# A helical minibinder for a Streptomyces gamma-glutamylcyclotransferase family protein

The starting design is a 71-residue minibinder that rests its first and third helices on a gamma-glutamylcyclotransferase family protein from Streptomyces. All structures and outcomes here are computed predictions, untested by experiment.

Target sequence: MIEHPVGEERPFFVYGTLRPGGYNHDRFLAGRIGTEADAVLHGAVLHDGPGYPYVVPAHGGRVVGTLLTPSSGDYSDLFGLLDRLELPVGYERVAMDVERVRDGARVSAWVFLASPDAPLGPVIESGDWFDRP

Starting binder: HEEEEEESDKLAYKQVDFAIKRISKYSGNSEKVKKLFKKIKKALDENASDEDIFQLFQKLMYEFYDEILDQ

In silico complex, binder last:
């Protein structure tokens, strides 16, 4: 009998179209999210992409985003949905620590980083998909 | 006499080509999505403008995501 997975559940750090206010947020996430918190991913840089951004590890960089915690009981479904949405288009899921802005807490989160072979566009210097030229 | 270049590597072209190659290997693609693959590949082969390519790609992404949500 399989209980809930015994692995560590993690919130999801989103930094592009899935952020609250982003083009894809309501379409994919409505009814699935319990909490949202402003967060920053350190050691990564935000790049422009083909209508959605790419993030890659980079010393000294920072990326602005949101920590999304699934509604109670929705973790496994959201985990699978995000993999189906993100992995085919050039992302890889990685566990990384992010800083939650309201209290400075270090939170281990799932992050979808650009695959190594993704064609990166220009750096978005603000680190914020919603604050780009 | 048009100077098409082996090193023609418009970023838009590379980004869309990368994405459609990955999506095209997804086993659940509908006939609607497959037709969009053909349109995009033709547009890439014919050196269509970045705007035209991104417009087709946006349609592809919408349909692909719609299919994922229907599963």
């Amino acid at each position: 009998m399989i209980e809930h997975p015994v692995g560590e559940e993690r919130p999801f750090f989103v930094y592009g179209t899935l952020r609250p206010g982003g083009y894809n947020h309501d379409r994919f996430l409505a009814g699935r999210i319990g909490t949202e918190a402003d967060a920053v991913l350190h050691g990564a840089v935000l790049h422009d992409g083909p209508g959605y951004p790419y993030v890659v590890p980079a010393h000294g960089g920072r990326v602005v985003g949101t920590l999304l915690t699934p509604s109670s009981g929705d973790y496994s479904d959201l985990f699978g949905l995000l993999d189906r949405l993100e992995l085919p288009v050039g992302y890889e899921r990685v566990a990384m620590d992010v800083e939650r802005v309201r209290d400075g807490a270090r939170v281990s989160a799932w992050v979808f980083l650009a695959s190594p072979d993704a064609p990166l566009g220009p750096v978005i210097e603000s680190g914020d998909w919603f604050d780009r030229p | 006499h048009e100077e098409e270049e082996e090193e023609s590597d418009k970023l838009a072209y590379k980004q869309v080509d990368f994405a459609i190659k990955r999506i095209s290997k997804y086993s659940g693609n509908s006939e609607k999505v497959k037709k969009l693959f053909k349109k995009i590949k033709k547009a890439l082969d014919e050196n269509a403008s970045d705007e035209d390519i991104f417009q087709l790609f946006q349609k592809l992404m919408y349909e692909f995501y719609d299919e994922i949500l229907d599963q």

The binder's first helix lies along the target loops bearing Pro50, Gly90 and Pro119. Its third helix runs from target Pro50, past Pro88 and Val89, to a helical surface formed by Arg27, Phe28, Arg84 and Leu85. Each trial makes replacements in the running best, which is initially this design.

1. F18V/Y65I removes aromatic rings from both helices. Binder Phe18 lies against target Gly90, Asp117, Ala118 and Pro119, and binder Tyr65 against target Phe28 and Leu85. This binder is predicted to bind far more weakly than the running best. No reliable bound arrangement emerges. Short, branched side chains probably cannot cover the same surface, though either replacement could be responsible.

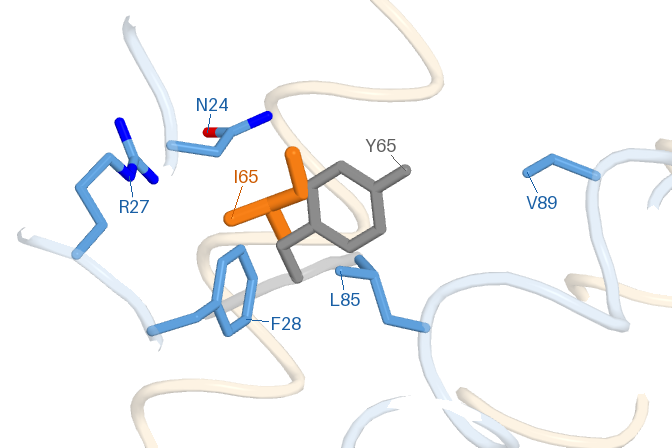
Y65I near target Asn24, Arg27, Phe28 and Leu85, with the old side chain gray, the new one orange and target residues blue. Each close-up shows one of several predicted models, with close polar atoms joined by dashes; the description keeps to bonds found in a majority of the models.

2. S8R/I68V alters binder Ser8, a loop residue with no lasting target contact, and Ile68, which touches target Arg84 and Leu85. Introducing the pair is expected to leave binding about the same. Arg8 finds no steady partner, Val68 keeps the isoleucine's neighbors, and binder Phe64 gains target Val89. The extra carbon of isoleucine seems dispensable.

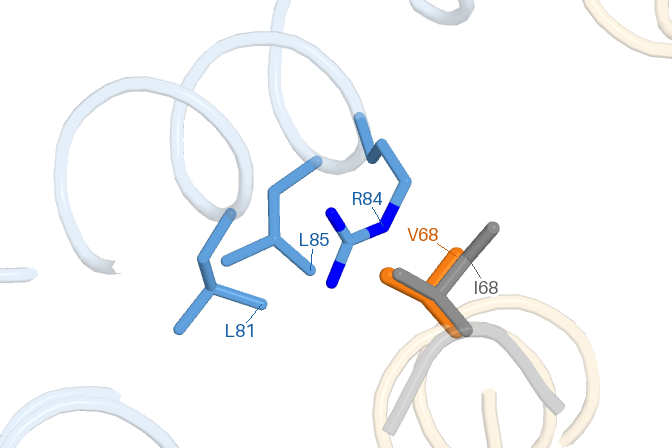
I68V beside target Leu81, Arg84 and Leu85.

3. Consider A19E/R22E. Binder Ala19 grazes target Tyr52 and Pro88, while Arg22 hydrogen-bonds to the backbone of target Leu87 and rests on Gly90. Relative to the running best, predicted affinity is greatly lowered, and the binder's placement becomes uncertain. Glutamate cannot donate a hydrogen bond to a backbone carbonyl, and a charge at position 19 may be costly to bury.

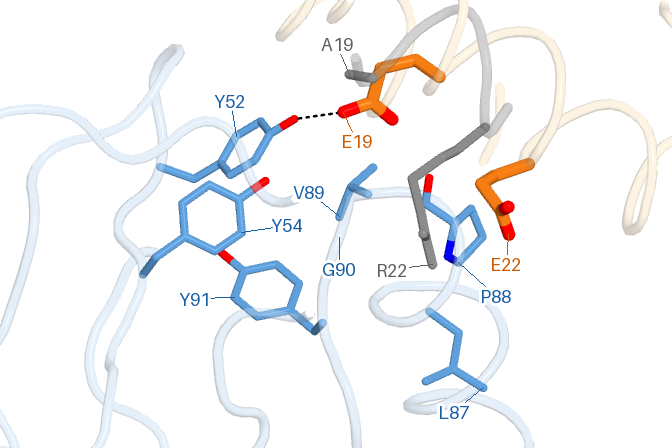
A19E/R22E near target Tyr52, Leu87, Pro88 and Gly90.

4. M61V/D66Q changes binder Met61, which touches target Val89, and Asp66, which forms a salt bridge with target Arg27. After these replacements, computed affinity is about the same. Val61 loses steady contact, Gln66 hydrogen-bonds to Arg27, and binder Tyr65 gains a hydrogen bond to the backbone of target Leu85. Neither original contact seems essential, although the new bonds may compensate.

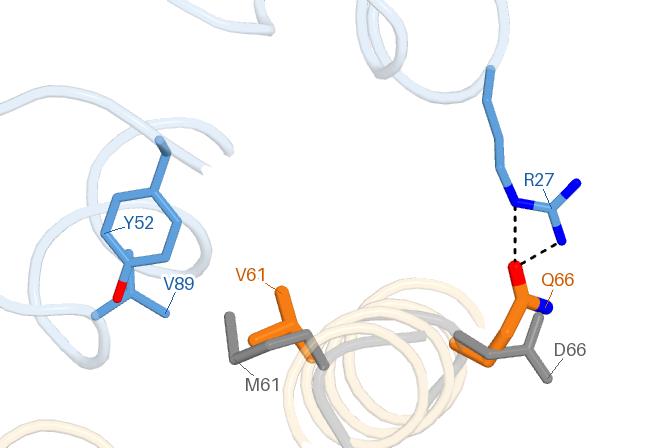
M61V/D66Q with target Arg27, Tyr52 and Val89.

5. L11I/I68V involves binder Leu11, on target Pro119, and Ile68, on target Arg84 and Leu85. The pair appears to have little effect on predicted binding. Ile11 also reaches target Leu120, Val68 keeps the same partners, and binder Gln15 hydrogen-bonds to the backbone of target Asp48. Both sites seem to tolerate conservative aliphatic exchanges.

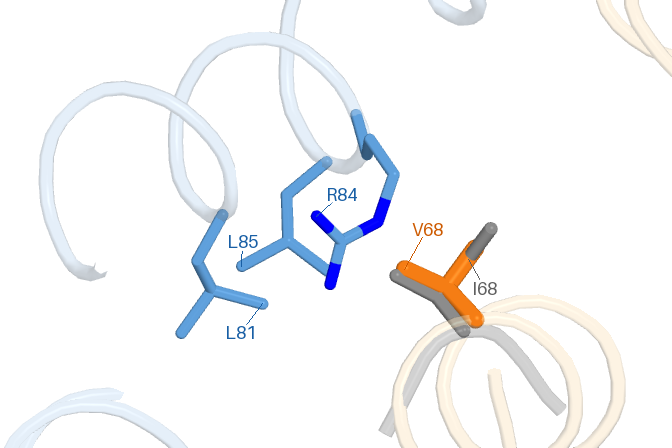
I68V next to target Leu81, Arg84 and Leu85.

6. L11A/F18M changes two binder residues that share target Pro119, with Phe18 also covering Gly90, Asp117 and Ala118. This binder is predicted to bind much more weakly than the running best and has no dependable placement. Alanine offers little surface, and flexible methionine may be a poor substitute for a flat ring against proline.

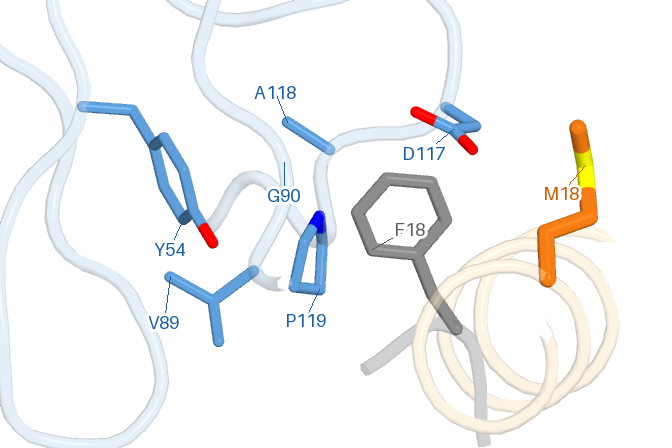
F18M among target Gly90, Asp117, Ala118 and Pro119.

7. Q15Y/F18P replaces Phe18 again, along with binder Gln15, which touches target Gly49, Pro50 and Pro119 and hydrogen-bonds to the Pro119 backbone. Introducing them is expected to lower binding sharply. The modelled complex is unreliable. Proline probably disrupts the helix as well as removing the aromatic ring, and tyrosine may be too bulky between the target loops.

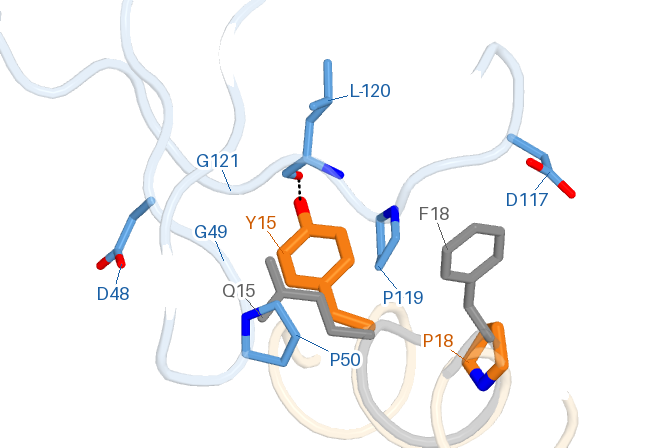
Q15Y/F18P near target Gly49, Pro50, Asp117 and Pro119.

8. Consider A19I/R22M, at the binder alanine that skims target Tyr52 and Pro88 and the arginine bonded to the target Leu87 backbone. Predicted affinity falls far below that of the running best. Ile19 meets target Val89 and binder Leu11 gains target Leu120, but Met22 only brushes target Leu87 and Pro88. As in trial 3, losing arginine's hydrogen bond and enlarging position 19 are both plausible causes.

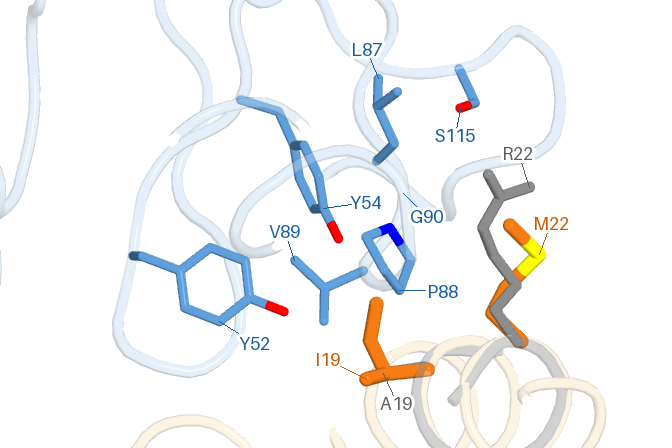
A19I/R22M near target Tyr52, Leu87, Pro88 and Val89.

9. F18K/F54K places lysines at binder Phe18, on the target's Gly90 and Pro119 loops, and binder Phe54, on target Pro50. After this change, computed affinity is much lower. Lys18 scarcely reaches target Asp117, and binder Lys14 and Gln15 lose packing. Lys54 touches target Gly51 and pairs with Asp48, while binder Arg22 pairs with target Asp117. The new salt bridges apparently cannot make up for the lost nonpolar contact.

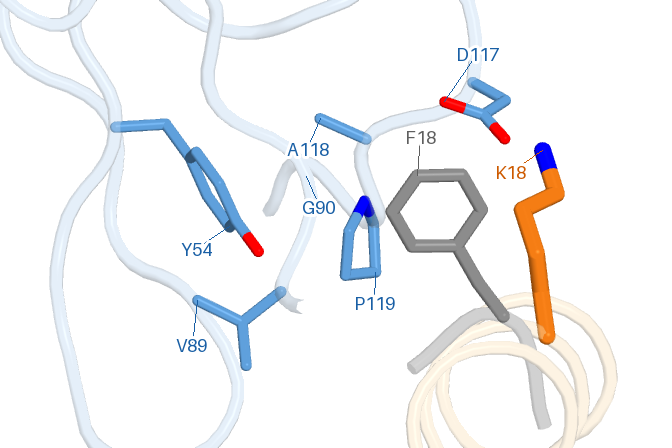
F18K with target Gly90, Asp117, Ala118 and Pro119.

10. Y62E/I68V changes binder Tyr62, which leans on target Arg27 and hydrogen-bonds to it through the backbone, and Ile68, on target Arg84 and Leu85. The pair appears to improve predicted binding and is carried forward in the running best. Glu62 forms a salt bridge with Arg27 and a hydrogen bond with target Tyr23. Val68 adds target Phe28, and binder Phe64 gains target Leu85 and Val89. Since I68V accompanied little change in trials 2 and 5, the complementary charge of Glu62 is the likelier cause, though it is not tested alone.

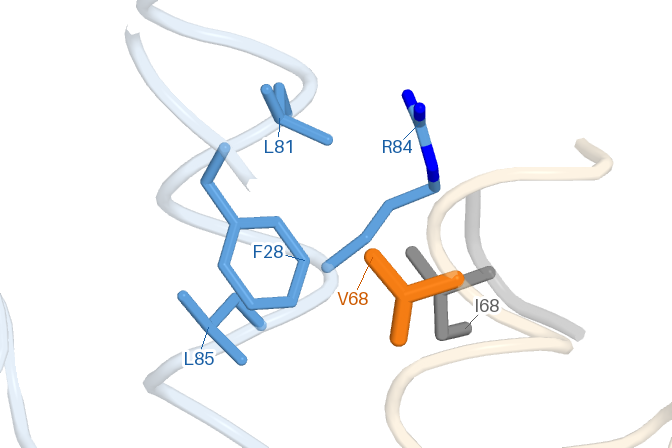
I68V with target Phe28, Leu81, Arg84 and Leu85.

11. I23F/M61R alters two binder residues touching target Val89. Ile23 now also contacts target Pro88, with a hydrogen bond between their backbones. This binder is predicted to bind far more weakly than the running best. Phe23 keeps the hydrogen bond but loses the packing, and Arg61 lies against target Tyr52. Since Met61 was expendable in trial 4, the likelier causes are a poorly fitting ring or a positive charge beside a nonpolar patch.

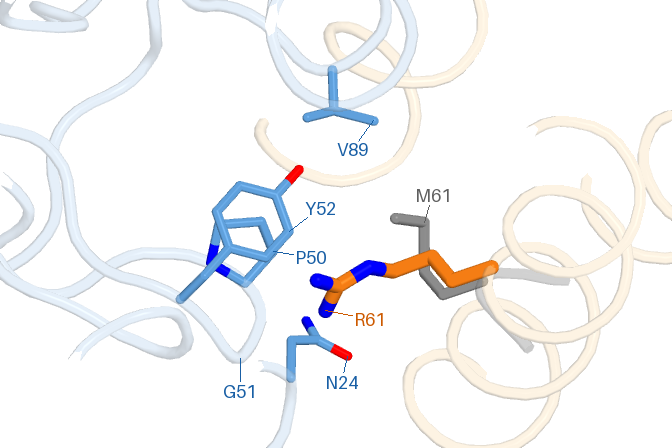
M61R near target Pro50, Tyr52 and Val89.

12. Q15T/F57Y replaces binder Gln15, which spans target Gly49, Pro50 and Pro119, and Phe57, on target Pro50 and Tyr52. Introducing them is expected to lower binding greatly. Thr15 retains only Pro50, and Tyr57 trades packing on Tyr52 for a hydrogen bond. Binder Arg22 and Ile23 lose hydrogen bonds to the target backbone, although Arg22 pairs with target Asp117. Threonine is probably too short to bridge the loops, but the added hydroxyl at 57 may also matter.

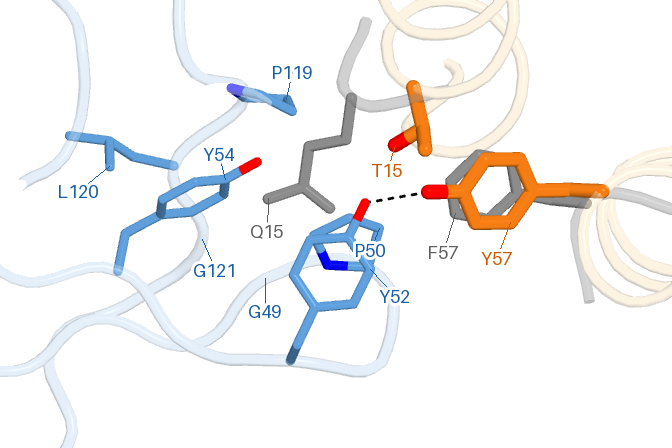
Q15T/F57Y near target Gly49, Pro50, Tyr52 and Pro119.

13. Consider L11I/A12L. Binder Leu11 touches target Pro119, and Ala12 has no stable partner. Relative to the running best, predicted affinity is raised, and both replacements are carried forward. Ile11 adds target Leu120, Leu12 reaches target Pro50, and binder Gln15 bonds to the target Asp48 backbone, while binder Met61 leaves target Val89. L11I brought the same Leu120 and Asp48 contacts in trial 5 without evident benefit, which suggests, without proving, that the gain comes from Leu12 covering the proline.

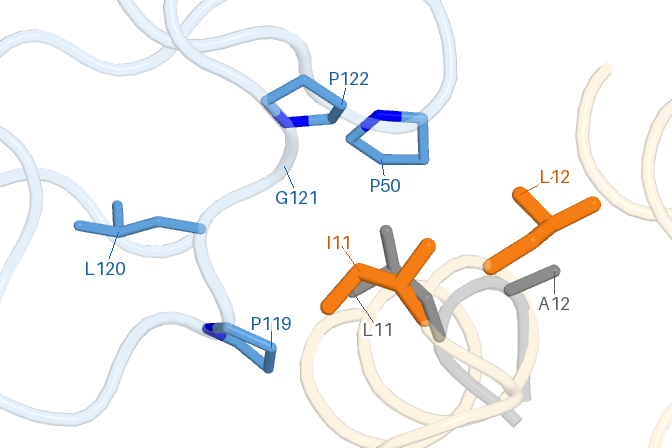
L11I/A12L beside target Pro50, Pro119 and Leu120.

14. Q55K/L69E changes binder Gln55, which has no regular target contact, and Leu69, on target Arg27 and Phe28. After these replacements, computed affinity is essentially unchanged. Lys55 remains unengaged, and Glu69 exchanges the packing for a salt bridge with Arg27. The trade may be even because binder Glu62 and Asp66 already supply that arginine with negative charge.

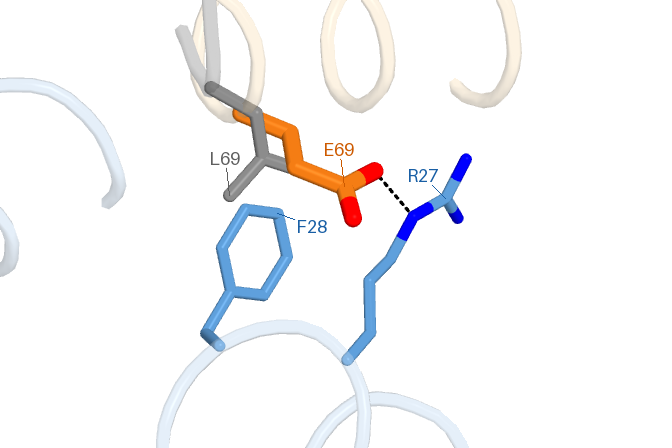
L69E with target Arg27 and Phe28.

15. F18Y/F54Y adds hydroxyls to binder Phe18, on target Gly90 and Asp117 through Pro119, and Phe54, now on target Pro50 and Gly51. The pair appears to have little effect on predicted binding, so the running best stands. Tyr18 preserves the packing and hydrogen-bonds to Asp117. Binder Tyr54 keeps only Gly51, and binder Ile23 and Tyr26 lose contacts at target Pro88 and Leu87, respectively. Alongside the earlier variants at 18, this suggests that the ring is what matters.

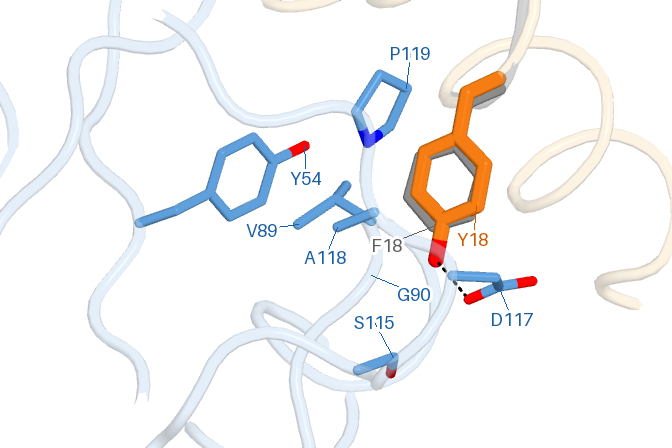
F18Y among target Gly90, Asp117, Ala118 and Pro119.

16. K14A/Y65V shortens binder Lys14, on target Pro119, and Tyr65, which now hydrogen-bonds to target Asn24 and lies against Arg27, Phe28 and Leu85. This binder is predicted to bind more weakly than the running best. Ala14 still touches Pro119, but Val65 loses Asn24 and Leu85, and binder Glu62, Val68 and Gln71 each lose some packing. The missing tyrosine is the more plausible cause, consistent with trial 1.

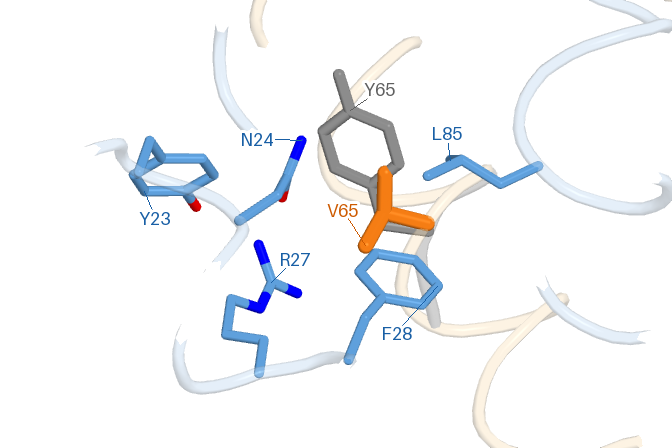
Y65V near target Asn24, Arg27, Phe28 and Leu85.

The best design overall carries L11I/A12L/Y62E/I68V. It is predicted to bind far more strongly than the starting design, and its interface is modelled with confidence.

Final binder: HEEEEEESDKILYKQVDFAIKRISKYSGNSEKVKKLFKKIKKALDENASDEDIFQLFQKLMEEFYDEVLDQ

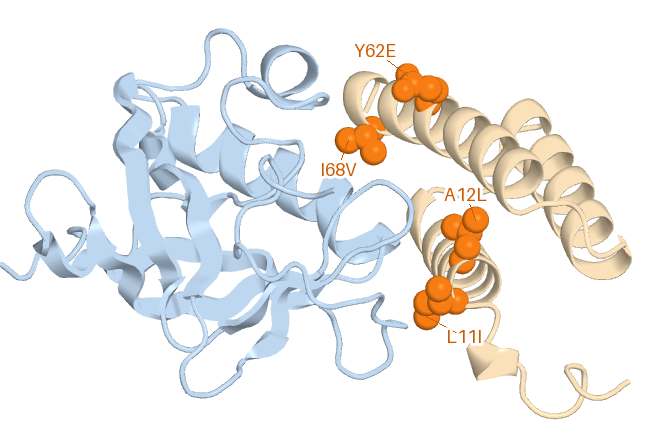
The final complex, with the target pale blue, the binder pale orange and side chains that differ from the start as orange spheres.

Because replacements come in pairs, the needs of individual positions are inferences. On the binder's first helix, the predictions favor phenylalanine or tyrosine at 18 against target Gly90 and Pro119, with aliphatic side chains at 11 and 12 covering target Pro119, Leu120 and Pro50. They favor keeping Gln15 and Arg22 as hydrogen-bond partners for the target backbone, a small residue at 19, and Ile23 on target Pro88 and Val89.

On the third helix, they favor aromatic residues at 54 and 57 over the target's Pro50 loop, glutamate at 62 facing target Arg27 and Tyr23, and tyrosine at 65 between target Asn24, Phe28 and Leu85. Valine or isoleucine suits 68, and positions 8, 55, 66 and 69 show some latitude. The predictions disfavor nonaromatic residues at 18, short branched ones at 65, proline within the first helix, and new charges at 19, 54 or 61, beside the target's proline-bearing loops.